Design review of a minibinder against a Flavobacteriaceae acyl-CoA thioesterase

Target sequence: MSNAKYAYYMDFIRFEKMFRSKLFANTVKKGIYPILGSQKIIYKRPIKMWSTFQITLVLEGWDNKWVYHSQVFEQQNQVCAIGYTKVAFWKNKKAQDLKTILKNCGVNKKEMKVRQEIHELFNGDYQLLKGRRVQ

Starting binder, 70 residues: QPTFLDLMKQFLKKHGALDEFIKAARNGSAMDIFFLGLKVVKEKGLDLDDFLDMFVDDDDDEDKVTYTFN

The predicted pose of the binder on its target:
Amino acid sequence: MSNAKYAYYMDFIRFEKMFRSKLFANTVKKGIYPILGSQKIIYKRPIKMWSTFQITLVLEGWDNKWVYHSQVFEQQNQVCAIGYTKVAFWKNKKAQDLKTILKNCGVNKKEMKVRQEIHELFNGDYQLLKGRRVQ
Amino acid sequence: QPTFLDLMKQFLKKHGALDEFIKAARNGSAMDIFFLGLKVVKEKGLDLDDFLDMFVDDDDDEDKVTYTFN
């Protein structure tokens, strides 16, 4: 399976789950939309398209800005790849506070702290982008 | 259960936008397809809540879901 197809399947399953949620319906009504901030993909084994494979989507938690998911690719009971994603919710080009969104959209989901190892995958993103500015 | 893409395709076909769906599905993201749906809702004067509720699943709060592909 090509590298582009991993990103395609990760996008598909996240949106399939998200579009089915009342959180998404309620945020769209307020002009609030999810935007993928970053993804990380770790490849271990090739996936053979001649047989079935599975992707398990897990909500890993959130902080004040980002919702984090993992996407584990498996074939024949073996892990083939692991994807991690962070998503923010935006209104009028401004990232929204997730605690406020969850409250205002009637979500009674218990707070989920993100595992430190997942935060560490993404905590350098801003500094890397800042270092590549052109002026 | 039909997927988001299945439901959106049926909706867009019903409202004369199947060609736009096919083009967006080839070249766009899932959000591009969703925005196409919103555009049709606005242009046809349809109820936004009815459109959004078409996708909502009563079991949507699970933290872990597995998808199988052939």

The binder's helices lay against a hydrophobic target surface that included Phe15, Phe19, Phe24 and Val28, with Glu16 and Arg20 nearby. Its C-terminal strand paired with the target strand running from Phe53 to Leu59. All structures and binding outcomes here were computed, and none was measured. Each candidate carried substitutions in the best binder so far, called the template, and was compared with it.

1. The F69I candidate was predicted to bind far more tightly than the starting design. In the binder's strand, Ile69 kept the backbone pairing with target Phe53 and the packing against Tyr9, Phe53 and Ile55, but no longer reached Phe12 or Ile13. Binder Ala30 and Ile33 now met target Phe12, so the smaller side chain may have let the helix settle closer. This became the template.

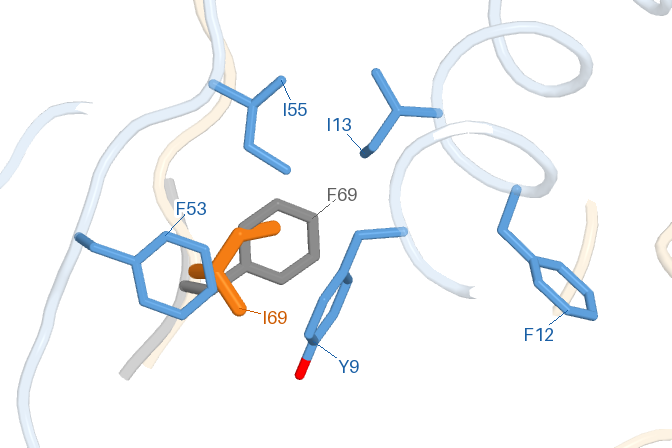
F69I beside target Tyr9, Phe12, Ile13, Phe53 and Ile55, with the old side chain gray, the new one orange and target residues blue. The close-ups each come from a single predicted structure, whose polar contacts are dashed; the text counts only contacts that most of the models share.

2. With L52E + D63Y + I69E, the modelled association deteriorated sharply. Binder Glu52 traded hydrophobic packing for a salt bridge to target Lys29. The pose shifted: binder Tyr63 paired with target Leu57 instead of Leu59, and binder Glu69 with Trp50 and Ser51 instead of Phe53. The strand had apparently slipped, though no single substitution could be blamed.

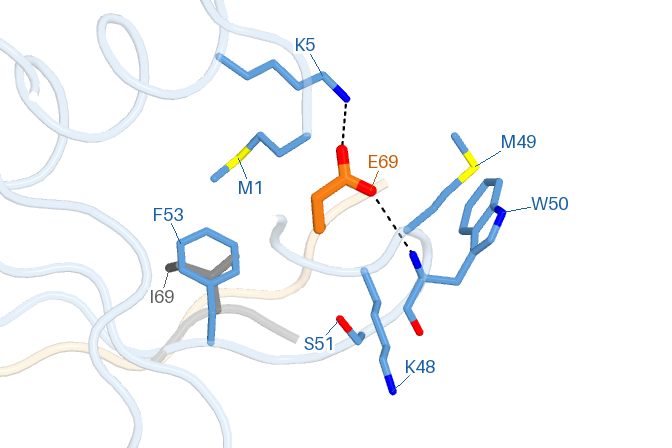
I69E near target Met1, Lys5, Met49, Trp50, Ser51 and Phe53, with the old binder laid onto the new pose.

3. The T3N + F34V pair compromised predicted affinity. Near the binder's N-terminus, Asn3 made a backbone hydrogen bond to target Glu16, where threonine had packed. In the third helix, Val34 still touched target Phe19 and Phe24 but fell short of Val28. Binder Ala30 and Met31 also lost target Phe19, suggesting a looser hydrophobic interface.

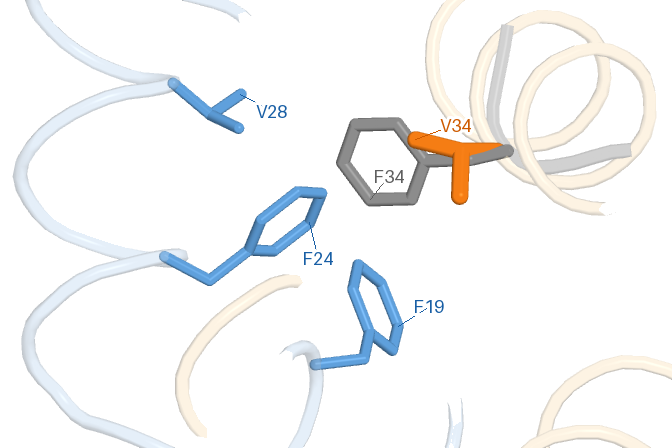
F34V with target Phe19, Phe24 and Val28.

4. The A30P candidate was expected to bind more weakly than the template. Binder Pro30 retained target Phe15 and Phe19 but lost Phe12 and the backbone hydrogen bond to Asp11. Proline has no amide hydrogen to donate and constrains a helix, which plausibly explained the loss.

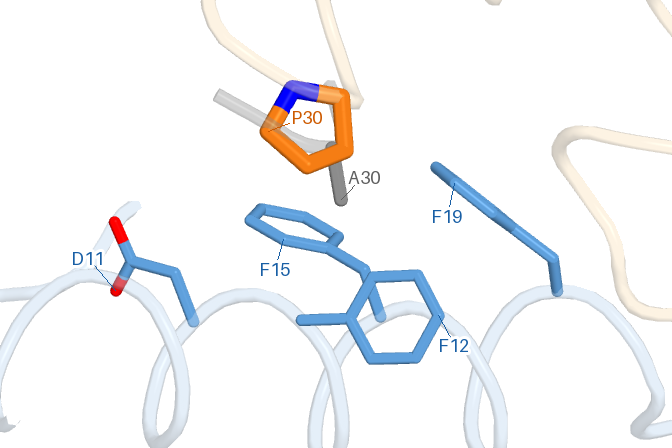
A30P with target Asp11, Phe12, Phe15 and Phe19.

5. With F4A + F55L, the computed association improved. In the binder's first helix, Ala4 preserved the backbone hydrogen bond to target Glu16 and the packing on Phe19. In its fourth helix, Leu55 kept a backbone hydrogen bond to target Arg20 and gained Phe19. Removing two bulky rings may have eased crowding there, although their contributions could not be separated. Both were carried forward.

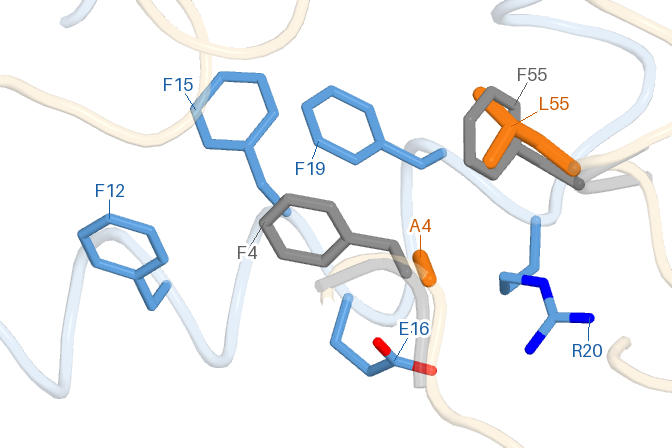
F4A + F55L with target Phe12, Phe15, Glu16, Phe19 and Arg20.

6. The D58Q + D63F + Y67M combination severely compromised predicted affinity, and the complex could not be placed reliably. In the template, binder Asp58 and Asp63 had formed salt bridges with target Lys22 and Lys109, respectively, while binder Tyr67 packed against target Ile13 and Glu16. Losing both charges and the ring may have unsettled the loop and strand, but no dependable contacts were available to check this.

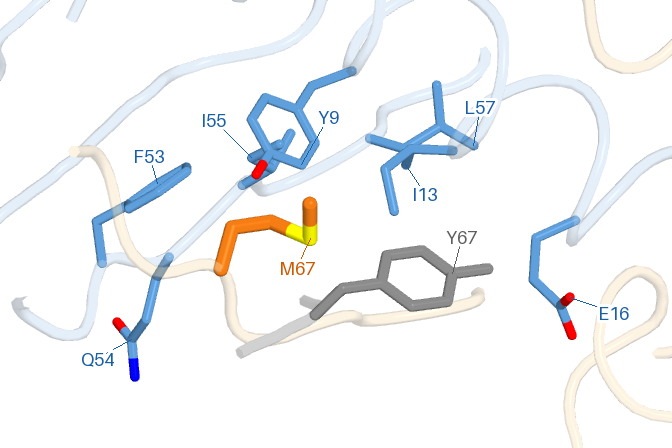
Y67M near target Ile13, Glu16, Ile55 and Leu57, with the candidate laid onto the earlier design's pose.

7. The L7D + K44H candidate was predicted to bind far more weakly. Binder Asp7 formed a salt bridge with target Arg20, which leucine had only grazed, while binder position 44 made no lasting target contact with either side chain. Binder Ala4 lost target Phe19, and binder Ala30 lost Asp11 and Phe15. These contacts did not reveal which substitution was responsible.

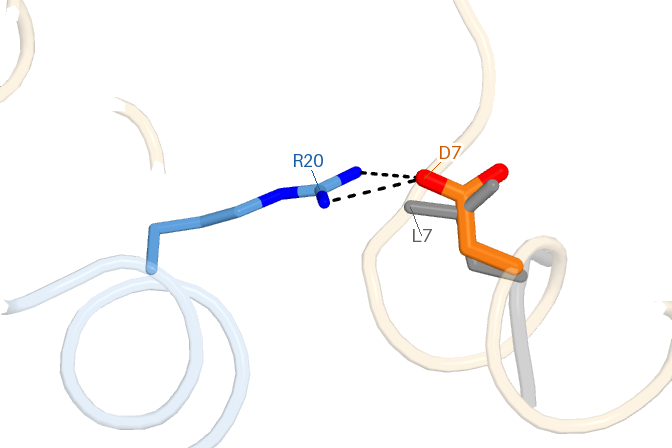
L7D with target Arg20.

8. With L7D + D57T + D60G, the modelled association improved. Binder Asp7 again bridged to target Arg20. In the loop before the binder's strand, Thr57 kept the backbone pairing and packing with that arginine, while Gly60 replaced a salt bridge to target Lys17 with a backbone hydrogen bond. Less charge and more flexibility may have suited this acidic loop. L7D thus appeared in both a loss and a gain, leaving its own effect uncertain. All three substitutions entered the template.

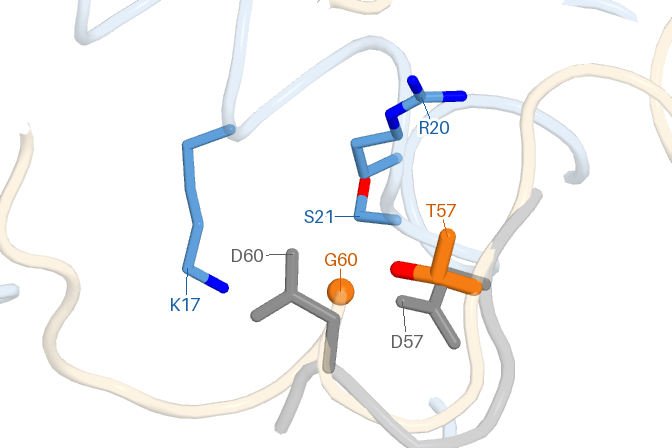
D60G and D57T with target Lys17, Arg20 and Ser21.

9. The D49N + V65L pair lowered predicted affinity. In the binder's fourth helix, Asn49 reduced a salt bridge with target Lys29 to a neutral hydrogen bond. In its strand, Leu65 kept the backbone pairing with target Leu57 but stopped packing against it. Either could have mattered, since valine's beta-branched shape generally suits strands.

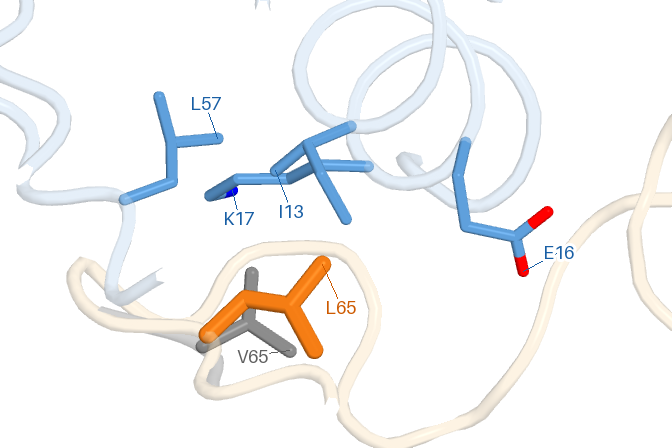
V65L with target Ile13, Glu16, Lys17 and Leu57.

10. The L5G + D7I + L55G candidate was expected to bind far more weakly. Binder Ile7 packed on target Phe19 but gave up the salt bridge to Arg20. Binder position 5 remained marginal to the interface, and Gly55 kept its backbone hydrogen bond to target Arg20. Binder Thr3 and Ala4 lost contacts with that arginine, and the glycines may also have destabilized their helices.

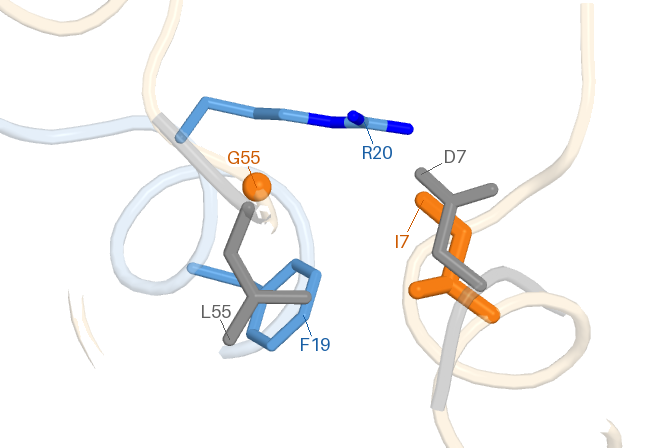
L55G and D7I with target Phe19 and Arg20.

11. With A4Q + A30R + L55F, the computed association deteriorated greatly. Binder Gln4 added packing on target Glu16, Arg30 exchanged target Phe19 for Tyr8, and Phe55 touched target Phe19 but lost its backbone hydrogen bond to Arg20. Binder Pro2, Thr3 and Asp7 also lost their polar links to target Arg20, suggesting that the added bulk disrupted the arrangement around it.

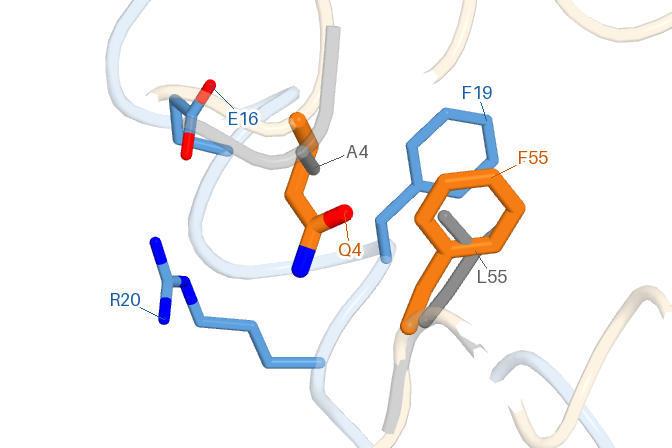
A4Q and L55F with target Glu16, Phe19 and Arg20.

12. The G60S substitution compromised predicted affinity. Binder Ser60 only brushed target Lys17, losing glycine's backbone hydrogen bond, and neighboring Asp61 lost contacts with target Ser21 and Lys22. In this template, the loop probably benefited from a backbone shape more easily adopted by glycine.

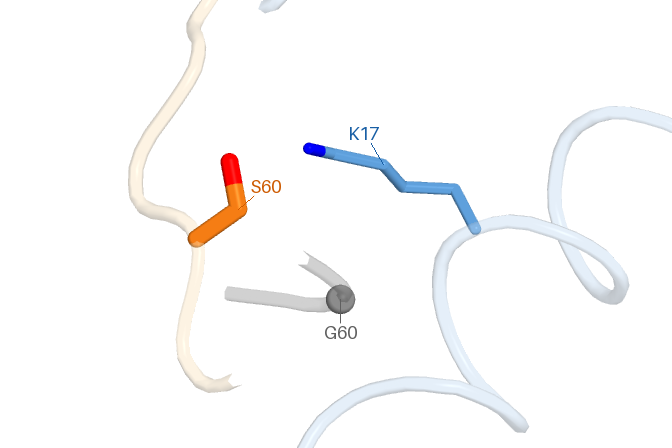
G60S near target Lys17, with the old binder laid onto the new pose.

13. The F35S candidate and the template were predicted to bind about equally. Phe35, in the binder's third helix, had packed against target Tyr33, whereas serine made no persistent contact. That aromatic pairing therefore seemed to contribute little. The substitution was not carried forward.

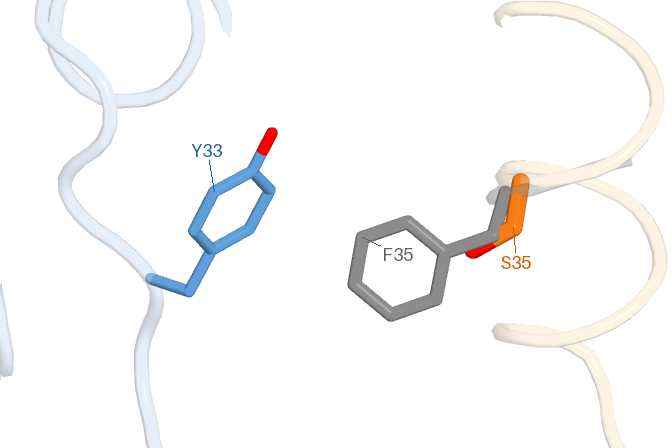
F35S with target Tyr33.

14. With A4V + D7Q + N70D, the modelled association deteriorated sharply. Binder Val4 added packing on target Glu16, Gln7 turned the salt bridge with target Arg20 into a hydrogen bond, and the terminal Asp70 lost asparagine's hydrogen bond to target Thr52. Binder Ala30 and Met31 lost target Phe19 and Phe15, respectively. Crowding and weaker polar contacts may both have contributed.

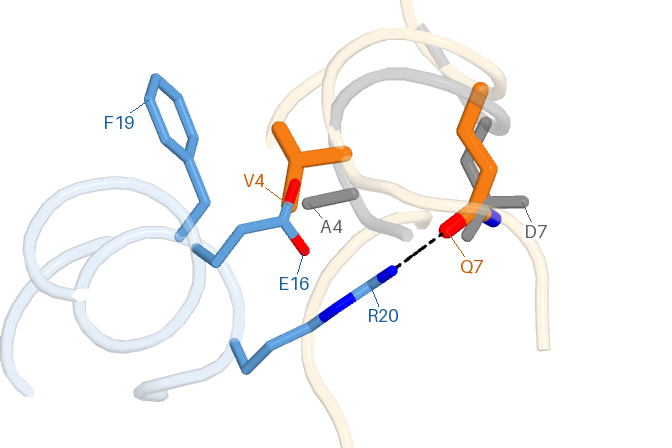
A4V and D7Q with target Glu16, Phe19 and Arg20.

15. The T66D + I69V pair greatly reduced predicted affinity. Binder Asp66 hydrogen bonded to target Gln54 instead of Thr56. The pose shifted, and binder Val69 left target Tyr9 and Ile55, pairing with Trp50 and Ser51 much as Glu69 had in candidate 2. Aspartate favors strands poorly and valine fills less space than isoleucine, so either might have let the strand slide.

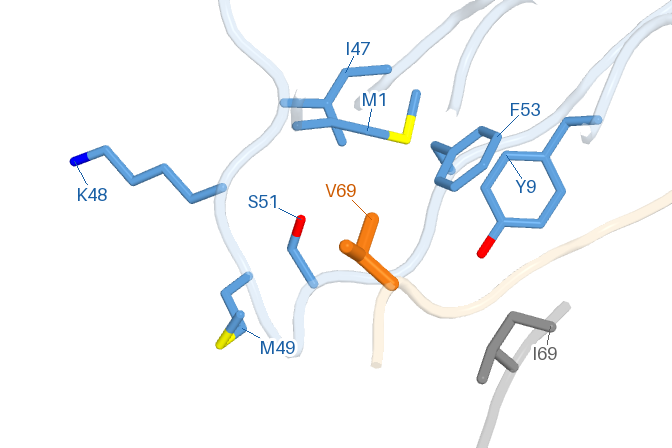
I69V near target Met1, Tyr9, Met49, Ser51 and Phe53, with the old binder laid onto the new pose.

16. The A4G + L55M candidate was expected to bind far more weakly. Binder Gly4 kept its backbone hydrogen bond to target Glu16 but lost the packing on Phe19 and Arg20. Binder Met55 gained target Phe19 at the expense of its backbone hydrogen bond to Arg20. Binder Pro2 and Thr3 lost theirs too, again suggesting that the contacts around this arginine were important.

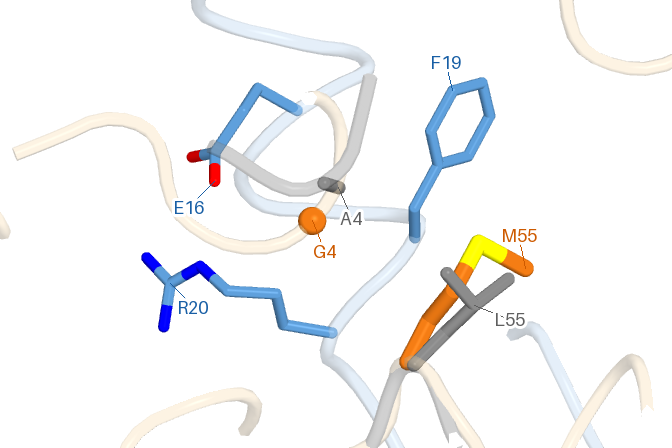
A4G + L55M with target Glu16, Phe19 and Arg20.

17. With A4T, the computed association deteriorated greatly. Binder Thr4 added hydrogen bonds to target Glu16 and Arg20 and retained Phe19, but no longer packed on Arg20. Binder Asp61 also lost a hydrogen bond to the backbone of target Leu23. The contacts did not explain so large a loss, though a polar, beta-branched residue may have fitted this helical position poorly.

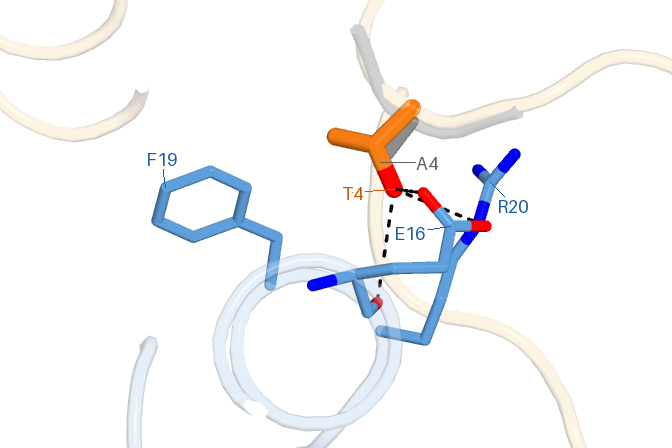
A4T with target Glu16, Phe19 and Arg20.

The best design overall was candidate 8, carrying F4A + L7D + F55L + D57T + D60G + F69I. Its modelled interface was confident, and it was predicted to bind far better than the starting design.

Final binder: QPTALDDMKQFLKKHGALDEFIKAARNGSAMDIFFLGLKVVKEKGLDLDDFLDMLVTDDGDEDKVTYTIN

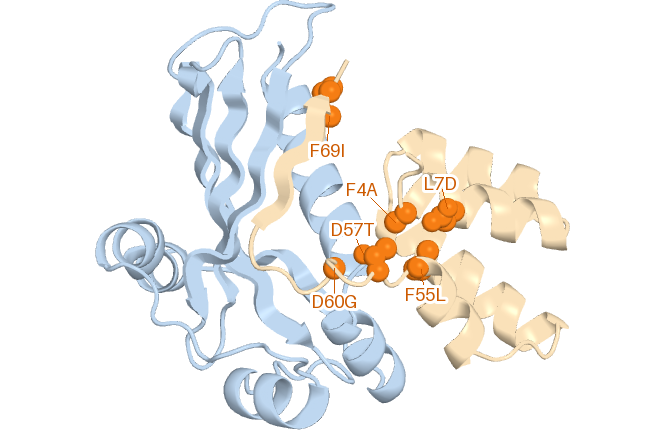
The whole final complex, with the target pale blue, the binder pale orange and side chains that differ from the start as orange spheres.

The predictions favored a binder strand held in register along target Phe53 to Leu59, with isoleucine at binder position 69 packing against target Tyr9, Phe53 and Ile55. That preference over phenylalanine was established by a lone substitution. Binder Asp63, Val65, Thr66 and Tyr67 also looked worth keeping, although they were changed only in combinations.

On the target's helices, the predictions favored hydrophobic cover of Phe15, Phe19, Phe24 and Val28 by binder Ala30, Met31 and Phe34, while binder Phe35 appeared dispensable. Target Arg20 was best surrounded by backbone hydrogen bonds from binder positions 2, 3, 55 and 57, with Asp7 supplying a salt bridge. Alanine at binder position 4, leucine at 55 and glycine at 60 accompanied that arrangement, and binder Asp49 and Asp63 complemented target Lys29 and Lys109.

The predictions disfavored threonine at binder position 4, proline at 30 and serine at 60. Less directly, they argued against replacing Ala4 with glycine or larger residues, and against placing acidic side chains at strand positions 66 or 69. Added contacts were generally not favored when they came at the cost of the strand register or the hydrogen bonds around target Arg20.